# Swaps in a minibinder against an Actinoplanes GAF domain-containing protein

The target was a GAF domain-containing protein from Actinoplanes.

Target sequence: MMPGSQGAMPVDQNALATSLENLSAAGLSHDRRGLEERLDQVLTAARDMIEVDGVGLMLLDDAGALRVAGASVPAGMALEQAQLRLDCGPGIDCVRGNETVTVTDLAASEDYAPVWEELKGGEAPVRAVVSVPVLVTGSVAGTLNALRSRPQRWDDDSVRAVEAYAEVISVLLRLGATAQR

Starting binder: RRRRFRRLSSRSRRKYFMVFRIVYEFFLEALHDDDGDDDPDEGRELEMLFEEFIRIMDRLFFR

Structure prediction before any mutation:
């Protein structure tokens, strides 16, 4: 019985490679699962490289509705779910406008006050957000959100890094679509 | 690009290889599942997508 099937482990490259090999050896053949695992790994890498508290990903489904595709920490999941329930937030505006949206502090935002009201009672609630579009073949497919539990003025280098990771996610989505044909 | 790669810190090189491996292994899976002997356009699409990925990595790790 392999112990890695039950718990979260610190990420390092050797442990990650071993986990991927173990899943392959178990004969789990789920194309959708392969994409989900790659997305989770890229989201974790993005969080660590950009040095943010978390990242979240929302994707449009076939009906054009946004759905949460992943979140690296509980506060990120709460942010994504609040935006969807309220139909309000930087990620929502990012998708609708096909443009990057930055928020220095949700607690001080007039535009996103309903989101802050829903989040403020939680543990380490999200304060700062940068939401970037995820594009597939020139069309918006979703949004990648980087977040911190404290105010953050987002410099251009950080925004460009989040945008570049959104492009990596676009590559993964296109590869996943190719594999399903 | 090899000269630029050696100018990265050890931490940045590890992050580069971690992201590269994640995506590259998925490319290998796509190539393995590709019935490209019947559809040459699909193989070219994968090549163009891989080149796009390399350009993204360049922007992410090299200015």
């Amino acid at each position: 019985m392999m112990p890695g099937s039950q718990g979260a482990m610190p990420v390092d490259q050797n442990a990650l490679a071993t986990s991927l090999e173990n899943l392959s050896a178990a004969g789990l053949s789920h194309d959708r699962r392969g994409l989900e695992e790659r997305l989770d790994q890229v989201l974790t890498a993005a969080r660590d490289m950009i040095e943010v508290d978390g990242v979240g990903l929302m994707l449009l489904d076939d009906a054009g509705a946004l759905r949460v595709a992943g979140a690296s920490v509980p506060a990120g999941m709460a942010l994504e779910q609040a935006q969807l329930r309220l139909d309000c937030g930087p990620g929502i505006d990012c998708v609708r406008g096909n443009e990057t949206v930055t928020v220095t502090d949700l607690a001080a935002s007039e535009d996103y006050a309903p989101v802050w009201e829903e989040l403020k009672g939680g543990e380490a609630p999200v304060r700062a957000v940068v939401s970037v579009p995820v594009l597939v073949t020139g069309s918006v497919a979703g949004t990648l959100n980087a977040l911190r539990s404290r105010p953050q003025r987002w410099d251009d280098d950080s925004v460009r890094a989040v945008e570049a990771y959104a492009e990596v996610i676009s590559v993964l989505l296109r590869l996943g679509a190719t594999a399903q044909r | 690009r090899r000269r630029r790669f050696r100018r990265l810190s050890s931490r940045s090189r590890r992050k580069y290889f971690m992201v590269f491996r994640i995506v590259y292994e998925f490319f290998l899976e796509a190539l393995h599942d590709d019935d490209g002997d019947d559809d040459p356009d699909e193989g070219r699409e994968l090549e163009m997508l891989f080149e796009e990925f390399i350009r993204i990595m360049d922007r992410l790790f090299f200015r």

All structures were models, and whether a swap strengthened, weakened or maintained binding was decided by computation, not measurement.

Step 1. The binder swap p.Tyr16Trp was predicted to be tolerated, and the starting design remained the reference. Neither aromatic side chain, on helix 1, made steady contact with the target, which probably explains the indifference. The pose shifted, bringing binder Val19 against target Met49.

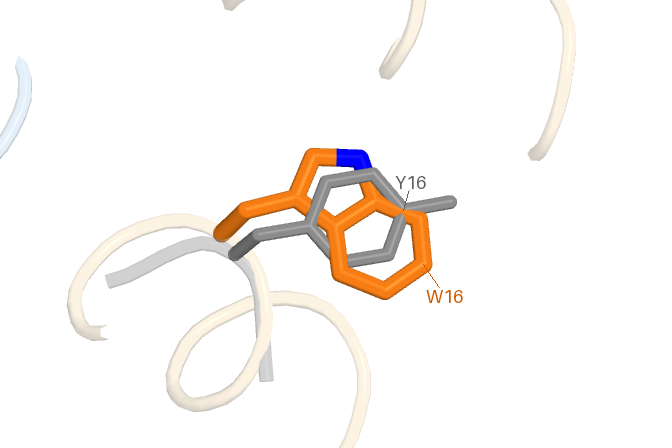
Binder p.Tyr16Trp, with the old side chain gray and the new one orange; target residues, blue in these close-ups, are too distant to appear here. Dashes in these pictures mark polar contacts in a single prediction; the text counts only contacts that most of the models share.

Step 2. With p.Glu42Asp, predicted affinity was essentially unchanged, and the swap was not kept. This helix 3 position retained its negative charge and had no steady target contact at either length, although the pose moved.

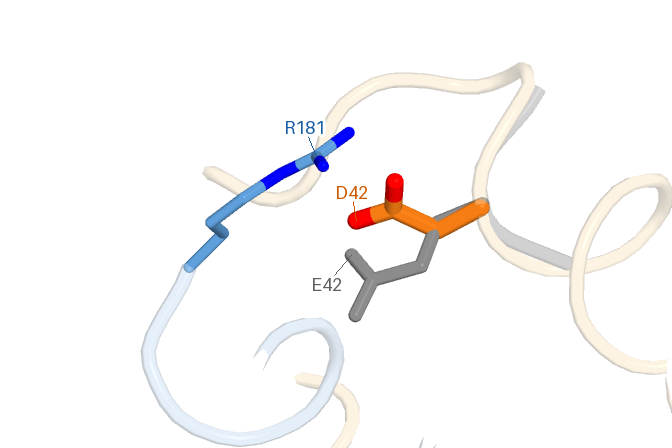
Binder p.Glu42Asp near target Arg181, with the old binder laid onto the new pose.

Step 3. The p.Phe53Leu variant was predicted to bind more weakly and was dropped. Phe53, on helix 3, had rested against target Val171, whereas the variant could not be placed reliably. Leucine is also hydrophobic, so the size or flat shape of the ring may have mattered.

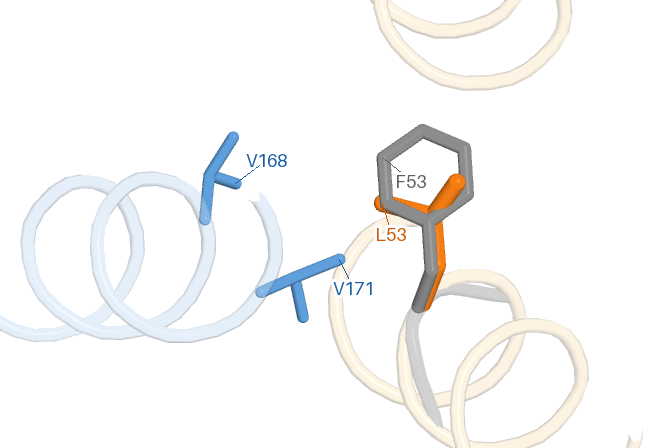
Binder p.Phe53Leu beside target Val168 and Val171, with the variant laid onto the earlier pose.

Step 4. The pair p.Glu25Leu/p.Glu42Val was expected neither to help nor to hurt, leaving the reference as it was. On helix 1, position 25 traded a salt bridge with target Arg38 for hydrophobic contact with target Leu20 and Leu23, while Val42 only grazed target Thr178. In the shifted pose, binder Ile22 lost target Arg38 and binder Phe26 lost target Gly34. Gains and losses may have cancelled.

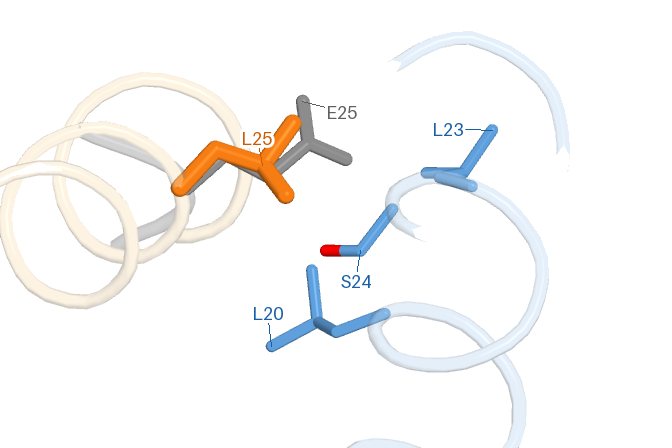
Binder p.Glu25Leu with target Leu20, Leu23 and Ser24, the old binder laid onto the new pose.

Step 5. The swap p.Phe26Tyr was predicted to be advantageous, and the variant became the reference. Both rings, on helix 1, lay against target Gly34, Leu35, Arg38, Leu172, Leu175 and Gly176, and the added hydroxyl had no identified hydrogen bond. The benefit may have come from the shift in pose: binder Leu46 reached target Leu175 and binder Phe53 reached target Val168, though binder Phe27 left target Val171.

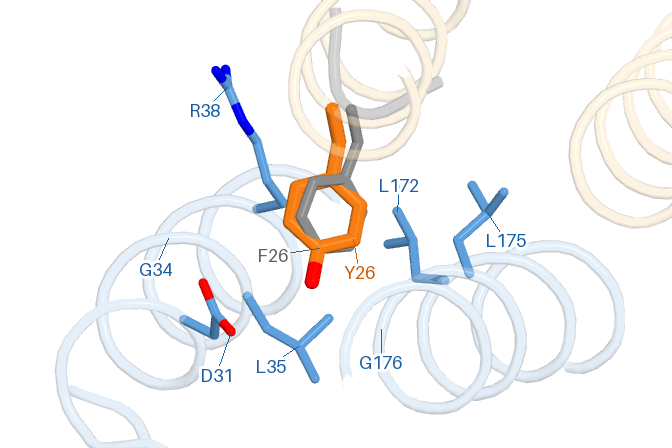
Binder p.Phe26Tyr among target Asp31, Gly34, Leu35, Arg38, Leu172, Leu175 and Gly176.

Step 6. Predicted affinity was lower for p.Glu52Gln/p.Leu60Met, both on helix 3, and the pair was discarded. Gln52 stayed against target Val171 but, being neutral, gave up the salt bridge to target Arg174. Met60 kept target Ala164 and Tyr165 while exchanging Ala161 for Met49, and binder Leu46 lost target Leu175. The missing charge was a plausible cause, but the swaps were not separated.

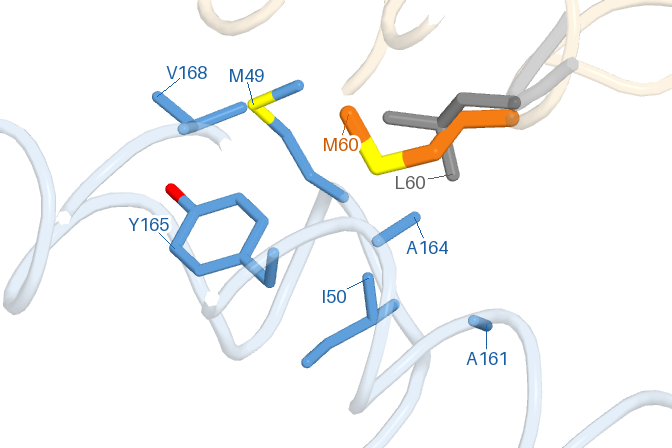
Binder p.Leu60Met with target Met49, Ile50, Ala161, Ala164, Tyr165 and Val168.

Step 7. The combination p.Glu42Asp/p.Glu45His was expected to hurt and was not adopted. In the reference, Glu45 on helix 3 had a hydrogen bond to target Thr178 and a salt bridge to target Arg181; His45 held no steady contact. Position 42 moved from touching Thr178 to pairing with Arg181, and binder Leu46 again lost target Leu175. Since p.Glu42Asp alone had been neutral, suspicion fell on His45, although that test used the earlier reference.

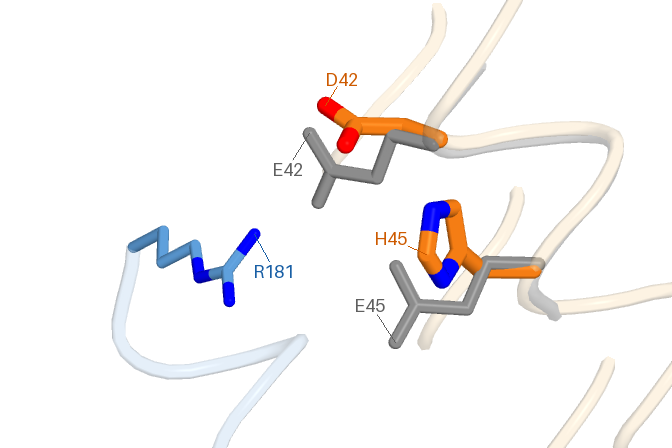
Binder p.Glu42Asp/p.Glu45His near target Arg181, with the old binder laid onto the new pose.

Step 8. The p.Phe53Arg/p.Arg63Gln variant was predicted to bind far more weakly and was rejected. No trustworthy pose emerged. Phe53 had covered target Val168 and Val171, a nonpolar surface ill suited to arginine. The terminal Arg63 had formed a salt bridge with target Asp157, while also lying near the like charge of target Arg160. Either swap could have contributed.

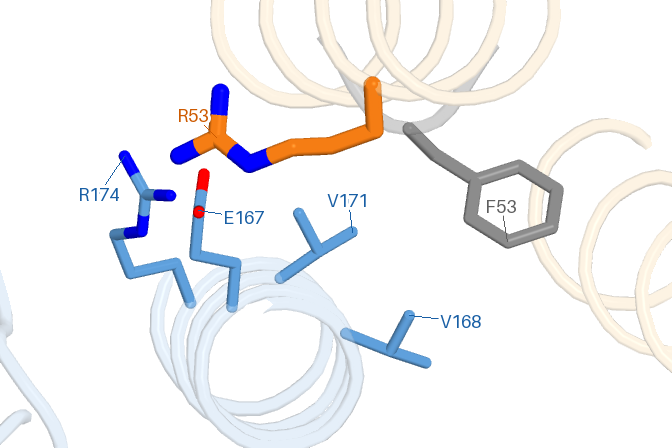
Binder p.Phe53Arg with target Glu167, Val168, Val171 and Arg174, the variant laid onto the earlier pose.

Step 9. For p.Glu52Trp, predicted affinity was lower, so Glu52 stayed. Tryptophan lay against target Glu167, Ser170 and Val171 and hydrogen-bonded to Glu167, but the salt bridge to target Arg174 was gone. Binder Arg11, Ser12 and Lys15 gained contacts around target Ala45 and Asp48, while binder Ile22, Glu25 and Tyr26 lost theirs with target Val42, Arg38 and Gly34, respectively. The new contacts apparently did not make up for the old.

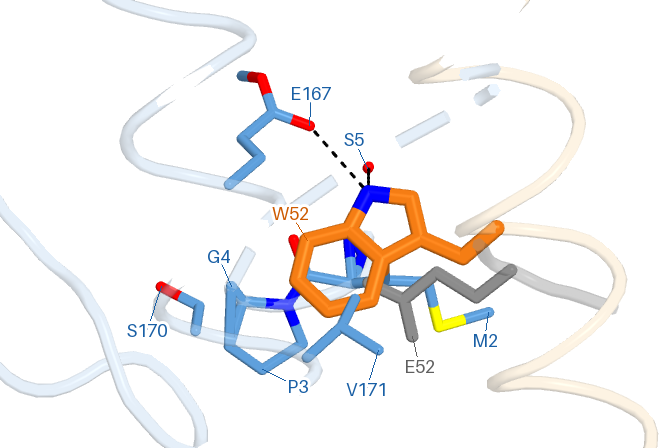
Binder p.Glu52Trp with target Glu167, Ser170, Val171 and the segment from Met2 to Ser5.

Step 10. The swap p.Leu49Asn was predicted to be very damaging and was dropped. Leu49, on helix 3, had nestled against target Arg174 and Leu175; with asparagine, the binder's placement became uncertain. A polar amide was probably a poor partner for leucine and the aliphatic stem of arginine.

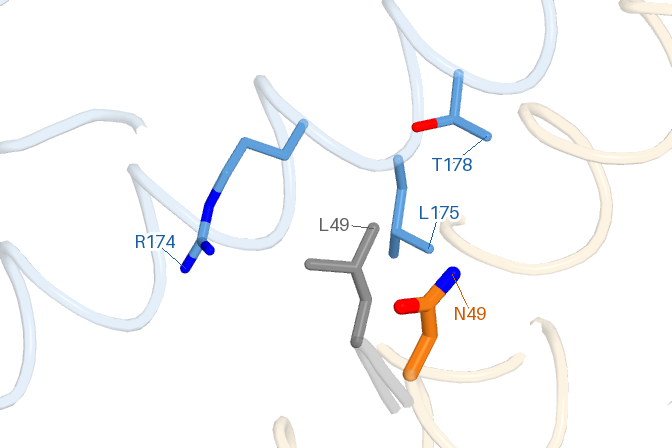
Binder p.Leu49Asn with target Arg174, Leu175 and Thr178, the variant laid onto the earlier pose.

Step 11. With p.Glu52Ala, the binder was predicted to bind much more weakly, and the reference stood. The model gave no dependable pose. Alanine could not form the salt bridge to target Arg174 and offered little to target Val171. Glutamine and tryptophan had at least kept the valine contact, which may explain their smaller setbacks.

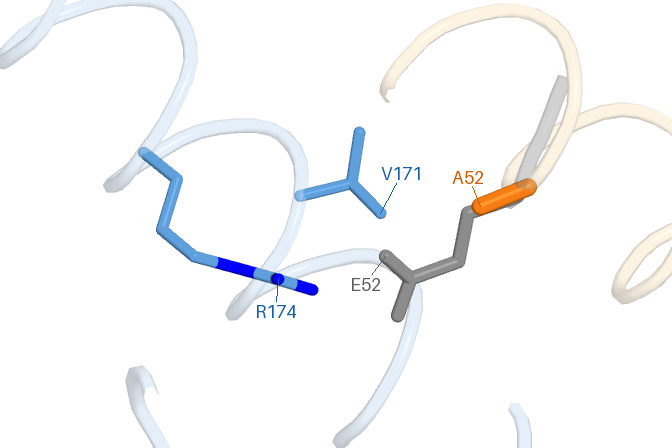
Binder p.Glu52Ala with target Val171 and Arg174, the variant laid onto the earlier pose.

Step 12. Predicted affinity was far lower for p.Glu25Ser/p.Leu60Phe, which was set aside. The complex could not be modelled with confidence. Serine removed the charge that had paired with target Arg38, and phenylalanine added bulk where Leu60 had fitted against target Ala161, Ala164 and Tyr165. That salt bridge had seemed dispensable in step 4, so crowding at position 60 was a reasonable but unproven explanation.

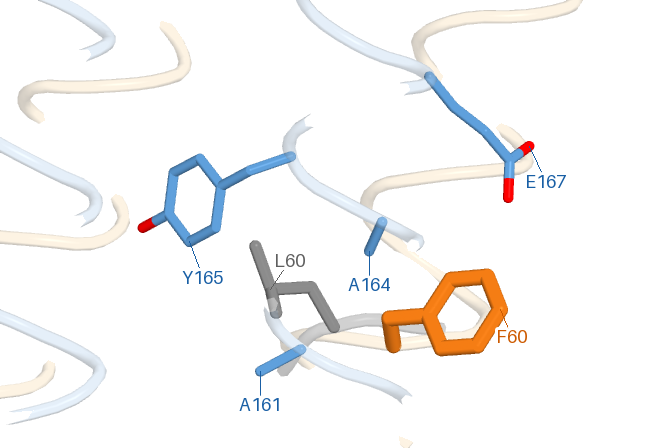
Binder p.Leu60Phe with target Ala161, Ala164, Tyr165 and Glu167, the variant laid onto the earlier pose.

Step 13. The p.Lys15Ala variant was predicted to bind far more tightly and became the reference, retaining Tyr26. Lys15, on helix 1, had leaned on target Met49; alanine touched both Asp48 and Met49. The pose shifted, and binder Ser12 gained a hydrogen bond to the backbone of target Asp48. The small, helix-favoring residue may have let this end of the helix settle closer. Further along, binder Val23 lost target Leu172, Glu25 its salt bridge to target Arg38, and Tyr26 its contact with target Gly34.

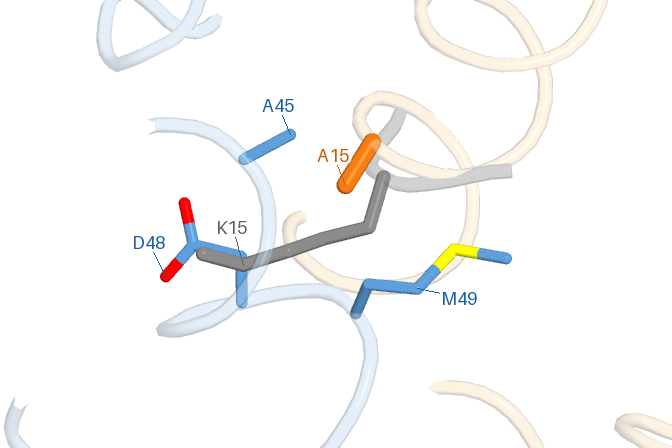
Binder p.Lys15Ala with target Ala45, Asp48 and Met49, the old binder laid onto the new pose.

Step 14. The swap p.Met18Ala was predicted to be tolerated but was not carried forward. Met18, on helix 1, had only brushed target Ala45, so there was probably little to lose when alanine made no steady contact. A shift in pose returned binder Val23 to target Leu172.

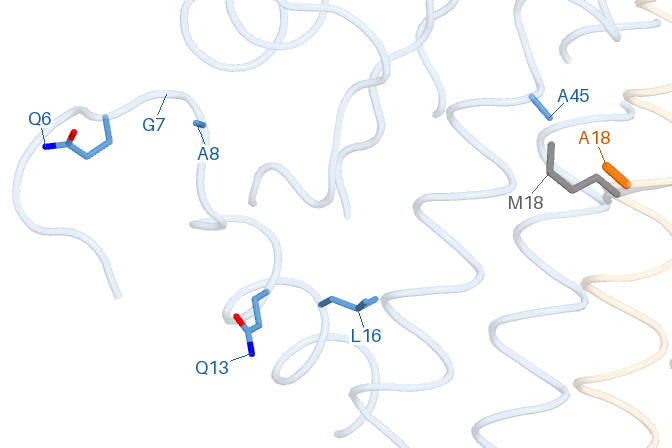
Binder p.Met18Ala with target Gln6, Gly7, Ala8, Gln13, Leu16 and Ala45.

Step 15. The pair p.Val19Tyr/p.Glu25Lys was expected to hurt badly and was discarded. No credible pose was found. Val19, on helix 1, had lightly touched target Ala45, Met49, Tyr165 and Val168, where tyrosine may not have had room. Glu25 had skimmed target Leu20, Leu23 and Arg38, and lysine could have repelled that arginine. The two effects could not be told apart.

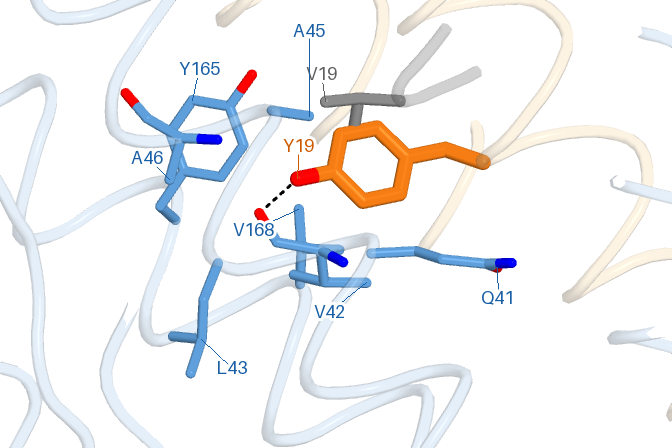
Binder p.Val19Tyr among target Gln41, Val42, Leu43, Ala45, Ala46, Tyr165 and Val168.

Step 16. Predicted affinity was higher with p.Ser12Gly/p.Glu25Asp, and both swaps joined Ala15 and Tyr26 in the reference. On helix 1, Gly12 lacked the serine's hydrogen bond to the target Asp48 backbone and only grazed Asp48 and Met49, while Asp25 kept a faint contact with target Arg38. As the pose shifted, binder Met57 lost target Met49, but binder Arg1 paired with target Asp157, and binder Arg4 with target Glu51 and Asp157. These salt bridges may explain the gain, which could not be assigned to either swap alone.

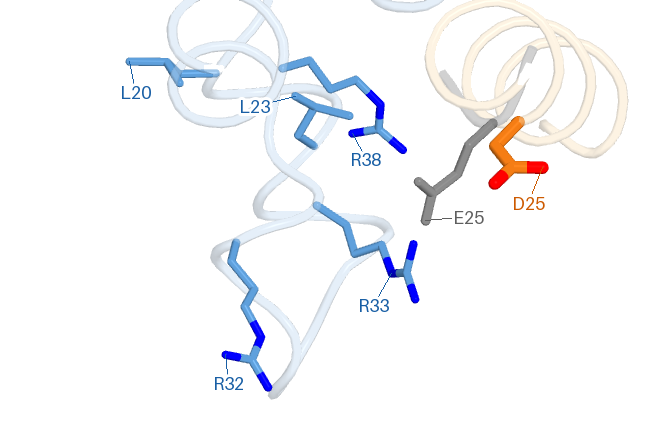
Binder p.Glu25Asp with target Leu20, Leu23, Arg32, Arg33 and Arg38.

Step 17. The swap p.Arg4Ser was predicted to be damaging and was not kept. In the N-terminal loop, serine made no steady contact where arginine had bridged target Glu51 and Asp157. Binder Arg1 and Arg7 also lost Asp157, and binder Leu8 left target Met49, suggesting that Arg4 helped anchor the loop. New contacts from binder Tyr16, Leu49 and Arg63 apparently did not compensate.

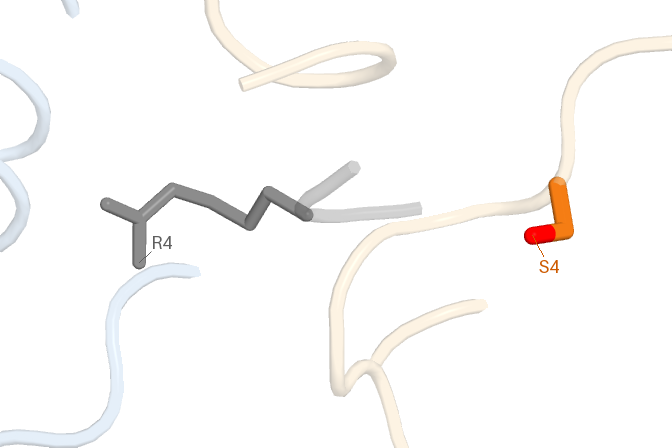
Binder p.Arg4Ser, with the old binder laid onto the new pose and no target residue near enough to draw.

Step 18. The p.Arg63Ile variant was predicted to bind more weakly and was dropped. Neither terminal residue had a steady target contact, so local contacts did not explain the result. Binder Met57 regained target Met49, but the salt bridges from binder Arg1 and Arg4 disappeared, hinting at an indirect effect.

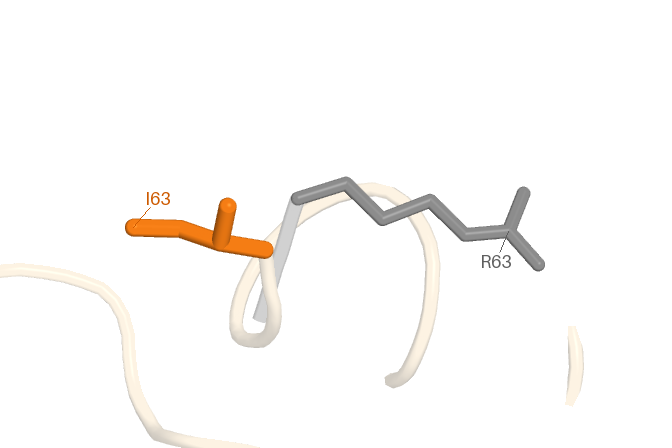
Binder p.Arg63Ile, with no target residue near enough to draw.

The best design was the reference from step 16, p.Ser12Gly/p.Lys15Ala/p.Glu25Asp/p.Phe26Tyr. It had a confidently modelled interface and was predicted to bind far more tightly than the starting design.

Final binder: RRRRFRRLSSRGRRAYFMVFRIVYDYFLEALHDDDGDDDPDEGRELEMLFEEFIRIMDRLFFR

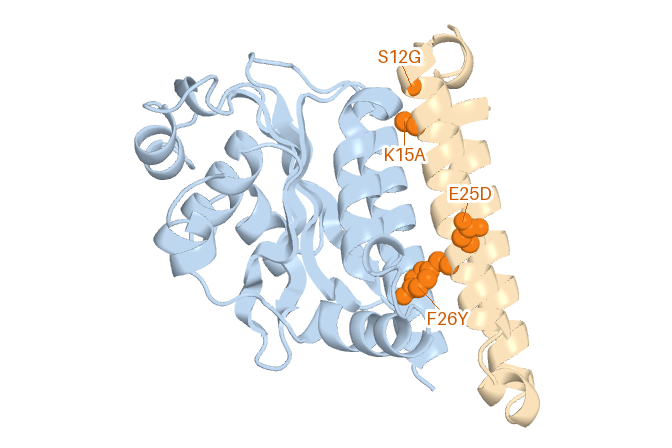
The final complex, with the target pale blue, the binder pale orange and the side chains that differ from the start as orange spheres.

Against this target, the predictions favored a hydrophobic core spread over binder helices 1 and 3. Tyr26 lay among target Leu35, Arg38, Leu172, Leu175 and Gly176, Leu49 against target Arg174 and Leu175, and Phe53 over target Val168 and Val171. Binder Val19, Ile22, Ile56, Leu60 and Phe61 extended this surface. Beside target Asp48 and Met49, alanine was strongly preferred to lysine at binder position 15.

Around that core, the predictions favored complementary charges: binder Glu52 facing target Arg174, binder Arg4 facing target Glu51 and Asp157, and probably binder Glu45 facing target Arg181. Binder Glu29 and Arg59 also paired with target Arg38 and Glu167, respectively, but were never varied. Gly12 and Asp25 were supported only as a pair, and binder positions 16, 18 and 42 appeared permissive.

The predictions argued against a polar residue at binder position 49, giving up the ring at 53, removing the charge at 4 or 52, and isoleucine at 63. Bulky aromatics at 19 or 60 and lysine at 25 also looked best avoided, although each was tested only alongside another swap.